Q: The target is a DUF3447 domain-containing protein from Trichomonas vaginalis, possibly one domain of it: MSECLKYQIPDEECMKYAMISHNIDFVTFLMNEYNLEINISDCVFYNNLDAFLVYFDQTNDLNKCFVYSQIFNIPSFCKYFLSHDANINEKDNRGNTALHIAAQYNCSEVAEYLLLHCANINEKDNSLNTALHIAA

The starting binder is a nanobody, numbered sequentially along its chain: QVQLAETGGGLVQPGGARTLSCAASESVLNMEKIGWYRQAPGKPRELVAEIRFMLDDKYGDSLKGRFTISRDNAANTVNLQMNNLAPEDTALYYCNAIALRRRRDVDYWGQGTQVTVSS

Predicted complex (target, then binder):
């Protein structure tokens, strides 16, 4: 990785491949030295929990990180956010709650956790679908 | 191998509307990006609209408002609603998807569907 930096300025594609490789030291190097940003969707798409935690540490965006974190399907992480006052019914840009995300991506362990903690099953996303609608 | 099949092209009158549909052989939810590009004769291929994994949709310059991308999870399609069409919208419209394969992003392209706006 460091050898590619000898002859070119790293760009967003370089950060993408750092994320794919799960090289957190290189991710943080690119952030700090070249002001490249961590994209929260890439953290979850590439299953990069370390980069996700760096993103959360930097932004402190509790509710956004709560909603995106459902992709990891880790109930204890879900518990962490809710114990720190994350809004269980927070919606993303498409109107999806954490429960919608869990249903869309078949994240059954966090879905069960959310239902046990009174997630509103009747919430509708921007397409007027409930999480049960999506899960079917 | 992700297979993409476009439908909905054809001849349309100026000011008219048309919906394009892209059927995918794998879940559209598992794509980093999926959407539409177009290429008019003698011009480079350009972004029309794309759905990004858990990010806002992205549109080509000046197309937002006239063109709307949407996802139909039940049909596993990505649809492009095109309104107020003009002759400059005449192009071959391609479905494009980016998926993670063997630790790298891979682009997949459909065959394209022709939209012709009569002048």
């Amino acid at each position: 990785m460091s050898e590619c930096l000898k002859y070119q300025i790293p760009d967003e594609e370089c950060m993408k491949y750092a994320m794919i490789s799960h090289n957190i030291d290189f991710v943080t190097f690119l952030m700090n030295e070249y002001n490249l940003e961590i994209n929260i969707s890439d953290c979850v798409f590439y299953n990069n929990l370390d980069a996700f935690l760096v993103y959360f540490d930097q932004t402190n965006d509790l509710n956004k990180c709560f909603v995106y974190s459902q992709i990891f399907n880790i109930p204890s992480f879900c518990k962490y956010f809710l114990s720190h006052d994350a809004n269980i019914n927070e919606k993303d840009n498409r109107g999806n709650t954490a429960l919608h995300i869990a249903a869309q991506y078949n994240c059954s362990e966090v879905a069960e956790y959310l239902l046990l903690h009174c997630a509103n099953i009747n919430e509708k996303d921007n397409s007027l679908n409930t999480a049960l609608h999506i899960a079917a | 191998q992700v297979q993409l099949a476009e439908t909905g092209g054809g001849l349309v009158q100026p000011g008219g509307a048309r919906t394009l549909s892209c059927a995918a052989s794998e879940s559209v939810l598992n794509m980093e990006k999926i959407g539409w590009y177009r290429q008019a004769p003698g011009k480079p291929r350009e972004l029309v609209a794309e759905i990004r994994f858990m990010l806002d949709d992205k549109y080509g310059d000046s197309l937002k408002g006239r063109f709307t991308i949407s996802r139909d999870n039940a049909a596993n399609t990505v649809n492009l609603q095109m309104n107020n069409l003009a002759p400059e919208d005449t192009a071959l419209y391609y479905c494009n998807a980016i998926a993670l394969r063997r630790r790298r992003d891979v682009d997949y392209w459909g065959q394209g569907t022709q939209v012709t706006v009569s002048s």

Where do they meet?

A: The nanobody's three CDR loops cover a mostly helical target surface, where Phe45, Tyr46, Tyr68 and Tyr105 lie among aliphatic side chains and the charged Lys16 and Asp42. A target loop adds Asn93 and Arg94. All structures and binding effects here are computed, so experiments might disagree.

Q: What does p.Asp56Ser/p.Asp57Asn do?

A: In CDR2, Asp56 hydrogen-bonds to target Asn93, and Asp57 forms a salt bridge with target Arg94. Replacing both is predicted to weaken binding greatly. The variant cannot be placed reliably on the target. Losing negative charge beside Arg94 is a plausible cause, though the two substitutions cannot be separated here.

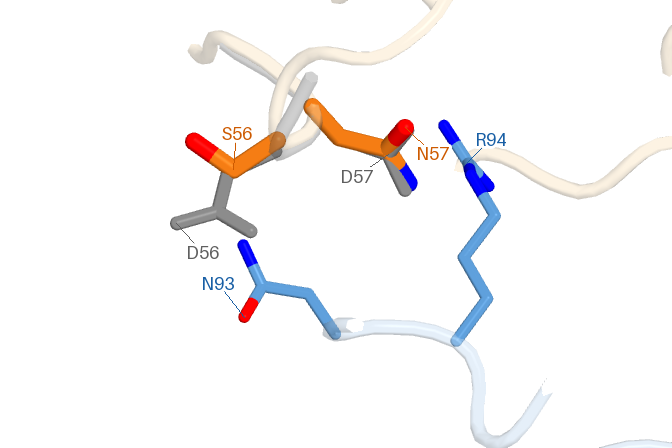
Binder p.Asp56Ser/p.Asp57Asn is overlaid on the earlier pose, with old side chains gray, new ones orange, and target Asn93 and Arg94 blue. Dashes in these pictures mark polar contacts in a single prediction; some don't hold up in repeat predictions, and the text doesn't count them.

Q: And p.Phe53Trp?

A: Phe53 in CDR2 rests against target Val44, Phe45 and Tyr105, with a backbone hydrogen bond to Ser41. Predicted affinity decreases. Tryptophan keeps that packing, reaches target Ile71 and hydrogen-bonds to Tyr105, while other binder residues also gain contacts. It touches Ser41 without the backbone bond. The larger ring may shift the loop, but the contacts alone do not explain the decrease.

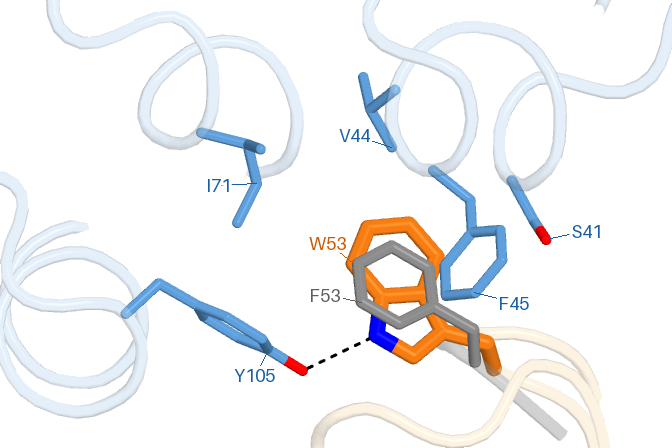
Binder p.Phe53Trp is shown among target Ser41, Val44, Phe45, Ile71 and Tyr105.

Q: What about p.Asp57Gly?

A: This removes the binder's salt bridge to target Arg94 while leaving Asp56 in place. Predicted affinity falls sharply, and no dependable bound structure emerges. The charge pair probably matters, although glycine could also make the loop too flexible.

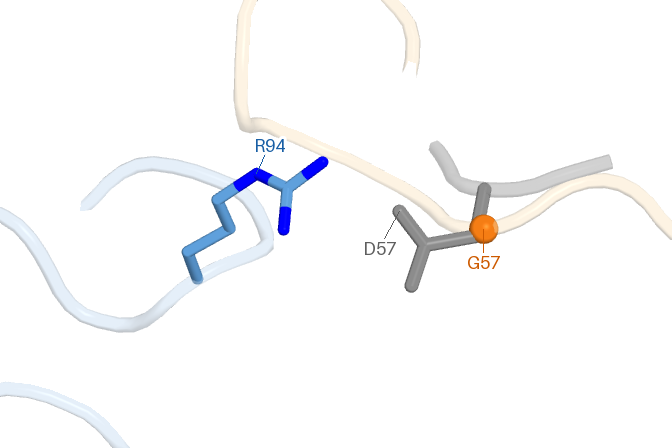
Binder p.Asp57Gly is overlaid on the earlier pose beside target Arg94.

Q: How does p.Glu32Trp fare?

A: Glu32 in CDR1 forms a salt bridge with target Lys16, hydrogen-bonds to Tyr46 and lies against Phe45, close to the similarly charged Asp42. The substitution is predicted to weaken binding severely, leaving the new contacts uncertain. Tryptophan cannot supply the salt bridge and may be too large for the space.

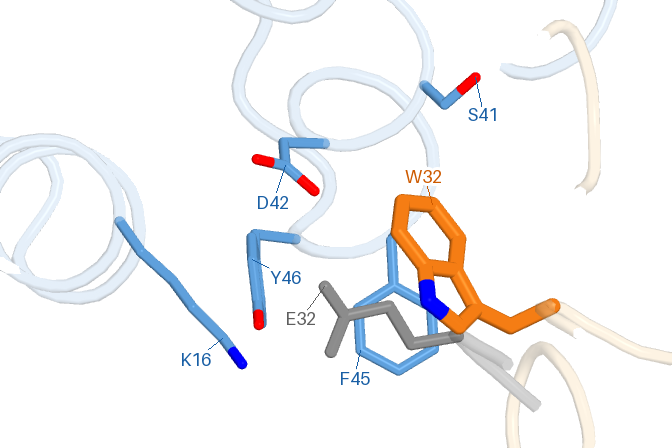
Binder p.Glu32Trp appears with target Lys16, Asp42, Phe45 and Tyr46.

Q: What happens with p.Phe53Glu?

A: The binder gives up the ring that meets target Val44, Phe45 and Tyr105. A large decrease in predicted affinity follows, with no trustworthy placement. Burying a carboxylate in this hydrophobic patch would probably cost it its surrounding water with little in return.

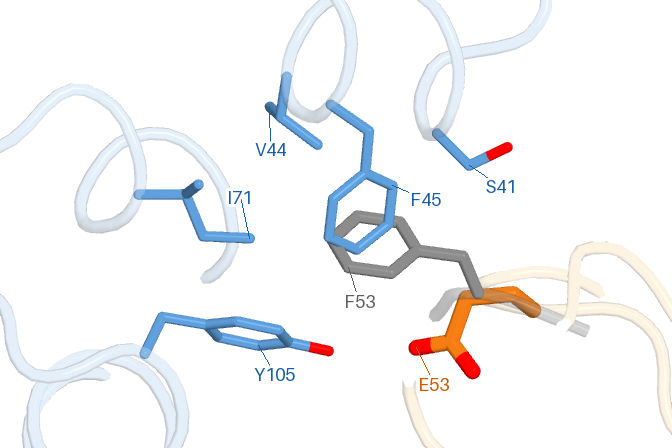
Binder p.Phe53Glu is drawn with target Val44, Phe45 and Tyr105.

Q: And p.Phe53Leu?

A: The same ring on that patch becomes a smaller, branched hydrocarbon. This is predicted to weaken binding greatly, and the bound arrangement is unresolved. Hydrophobicity alone seems insufficient. Taken with tryptophan and glutamate, leucine suggests that the site suits phenylalanine's particular size and flat shape.

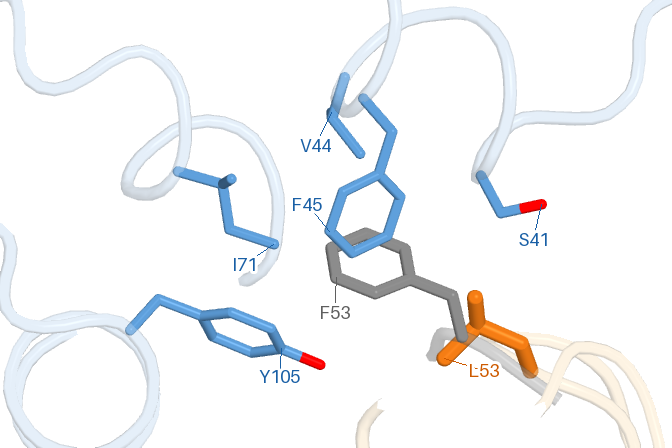
Binder p.Phe53Leu is shown beside target Val44, Phe45 and Tyr105.

Q: What does p.Asp105Phe do in CDR3?

A: Binder Asp105 makes a salt bridge with target Lys16 and a hydrogen bond to Tyr46. Predicted affinity drops steeply. Phenylalanine trades these bonds for packing against target Ile20 and Tyr46, and binder Met54 and Arg103 also gain packing. A bulky ring may fit poorly beside the lysine, whatever contacts it adds.

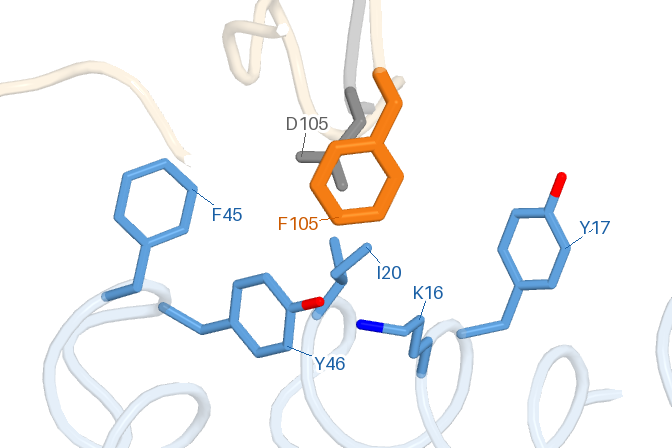
Binder p.Asp105Phe appears among target Lys16, Ile20 and Tyr46.

Q: And p.Asp105Ser?

A: This replaces the same aspartate, the partner of target Lys16 and Tyr46. It is predicted to strengthen binding, and the variant becomes the best design so far. Serine hydrogen-bonds to Lys16, while binder Glu32 gains packing against Tyr46. The salt bridge from this position appears dispensable, perhaps because Glu32 already pairs with the lysine and a small neutral neighbor suits it better.

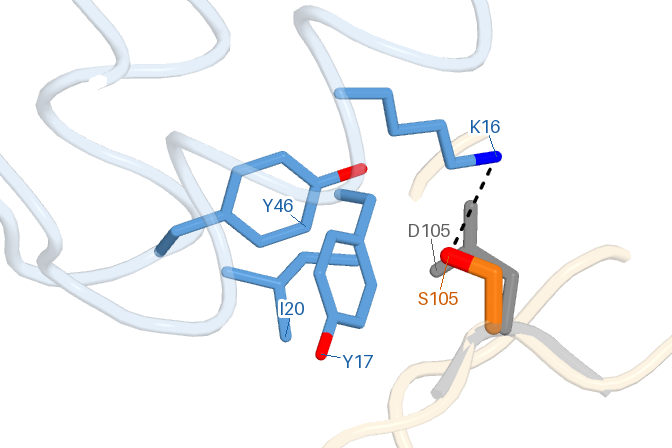
Binder p.Asp105Ser is drawn with target Lys16, Ile20 and Tyr46.

Q: With Ser105 carried forward, what about p.Leu55Phe/p.Asp57Lys?

A: In CDR2, Leu55 touches target Ser41 and Asp57 pairs with target Arg94. Predicted affinity is far lower than for the best design so far, and the new contacts cannot be assigned. Lysine could repel Arg94, though the added ring may also contribute.

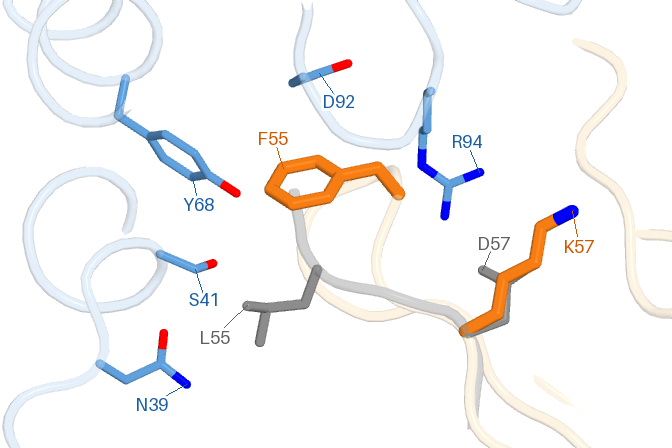
Binder p.Leu55Phe/p.Asp57Lys is overlaid on the earlier pose near target Asn39, Ser41 and Arg94.

Q: How does p.Met31Asn/p.Asp57Asn compare?

A: Met31 in CDR1 only grazes target Phe45, whereas Asp57 holds the salt bridge to target Arg94. Together the substitutions are predicted to weaken binding greatly, with no reliable complex. An effect from Met31 cannot be excluded, but the repeated losses without Asp57 point toward its charge, which the similarly shaped asparagine lacks.

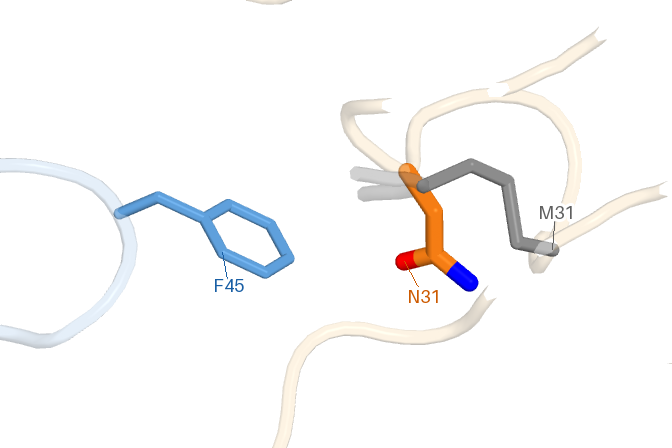
Binder p.Met31Asn is overlaid on the earlier pose beside target Phe45.

Q: What comes of p.Met54Tyr?

A: Met54 in CDR2 nestles among target Tyr68, Ile71 and Ile101, with a backbone hydrogen bond to Tyr68. Predicted affinity decreases. Tyrosine retains all of this and also touches target Ser41, Val44 and Tyr105, so the contacts offer no clear explanation. Flexible methionine may simply fill the space with less strain.

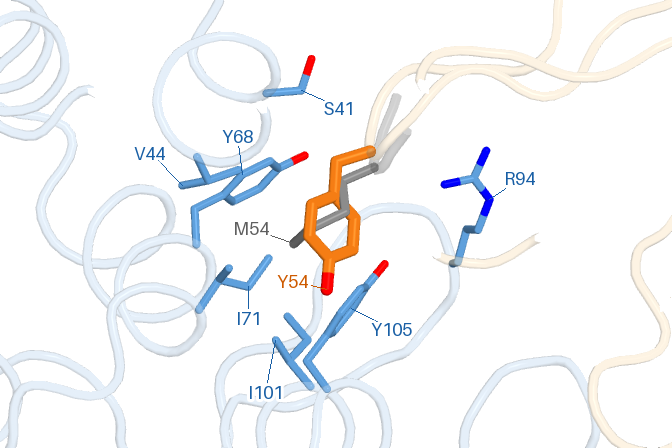
Binder p.Met54Tyr is shown among target Tyr68, Ile71, Ile101 and Tyr105.

Q: And p.Glu32Tyr?

A: Binder Glu32 pairs with target Lys16, lies against Phe45 and Tyr46, and hydrogen-bonds to the latter. With tyrosine, predicted affinity decreases greatly and the binding geometry is uncertain. As with tryptophan, lost charge and added bulk probably outweigh any relief from repulsion by target Asp42.

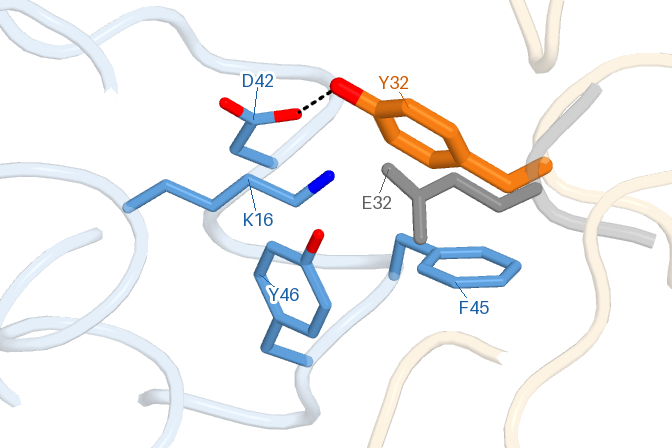
Binder p.Glu32Tyr appears with target Lys16, Asp42, Phe45 and Tyr46.

Q: What does p.Asn30Arg/p.Ser105Pro do?

A: Asn30 in CDR1 brushes target Phe45 and Tyr105, while binder Ser105 hydrogen-bonds to target Lys16. The pair is predicted to strengthen binding, and both substitutions are kept. Arg30 remains just as peripheral, and Pro105 exchanges the hydrogen bond for packing against target Ile20, which binder Leu100 no longer touches. Binder Leu29 gains a backbone hydrogen bond to target Tyr105, and binder Phe53 swaps its bond to target Ser41 for packing. Compact proline may steady CDR3 where phenylalanine is too bulky, but neither substitution can be credited alone.

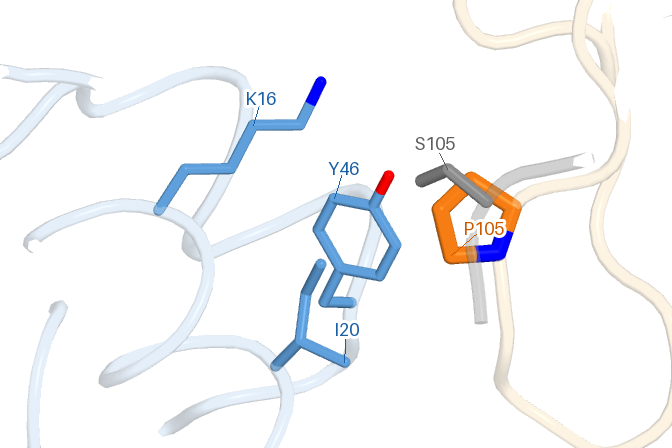
Binder p.Ser105Pro is drawn with target Lys16, Ile20 and Tyr46.

Q: What does p.Phe53Glu do in this background?

A: Binder Phe53 now lies against target Ser41, Val44, Phe45 and Tyr105. Glutamate is again predicted to weaken binding severely, with no credible bound arrangement. The patch's apparent preference for phenylalanine survives the changes elsewhere.

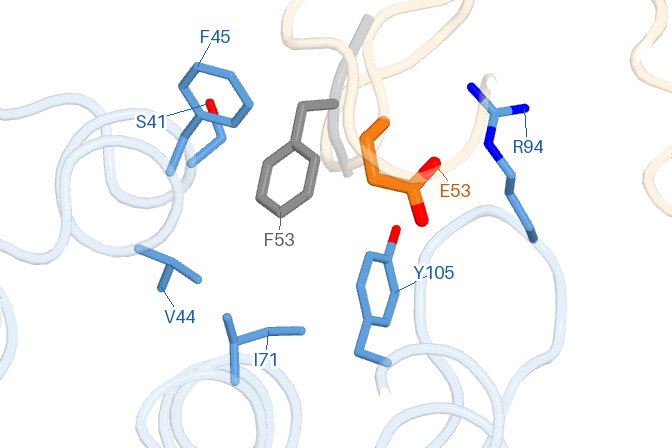
Binder p.Phe53Glu is overlaid on the earlier pose near target Ser41, Val44, Phe45 and Tyr105.

Q: And p.Leu55Glu?

A: Binder Leu55 touches target Ser41 and has backbone hydrogen bonds to Asn93 and Arg94. Predicted affinity increases, making this the best design so far. Glutamate keeps the Ser41 and Arg94 contacts, loses the Asn93 bond and gains one to target Asn39. Binder Phe53 trades its Ser41 packing for a backbone hydrogen bond, and Met54 gains such a bond too. This polar network probably outweighs the cost of placing another acid near target Asp42.

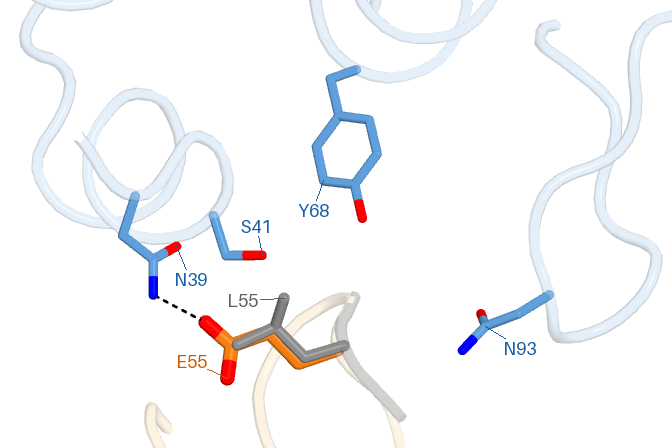
Binder p.Leu55Glu is shown with target Asn39, Ser41, Tyr68 and Asn93.

Q: Which design is best overall?

A: The one carrying p.Asn30Arg/p.Leu55Glu/p.Asp105Pro, with a confidently modelled interface and predicted affinity far above the starting design's: QVQLAETGGGLVQPGGARTLSCAASESVLRMEKIGWYRQAPGKPRELVAEIRFMEDDKYGDSLKGRFTISRDNAANTVNLQMNNLAPEDTALYYCNAIALRRRRPVDYWGQGTQVTVSS

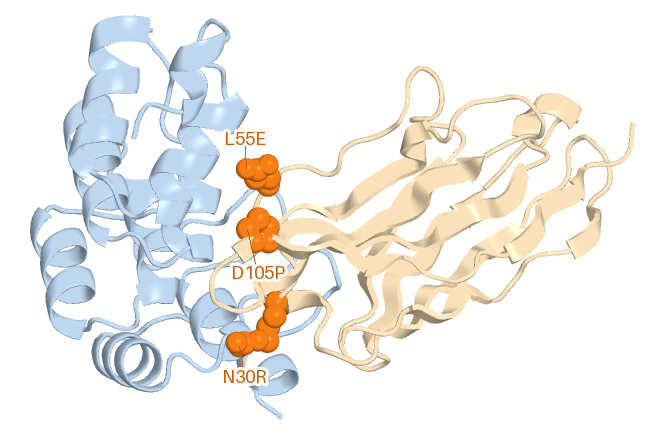
The whole complex shows the target in pale blue and the binder in pale orange, with side chains that differ from the start as orange spheres.

Q: What does this target want from a binder?

A: The predictions favor a closely fitted hydrophobic center, with binder Phe53 on target Val44, Phe45 and Tyr105, and flexible binder Met54 among target Tyr68, Ile71 and Ile101. Around it they favor acids on the binder: Glu32 for target Lys16 and Tyr46, Asp57 for Arg94, and Glu55 for Asn39. Binder position 105 does best with something small and uncharged, either serine or, alongside Arg30, proline.

They disfavor removing the acids at binder positions 32 and 57, putting leucine, glutamate or tryptophan at 53, and introducing aromatic rings at 32, 54 or 105. On this surface, a larger side chain can touch more of the target and still lower predicted affinity.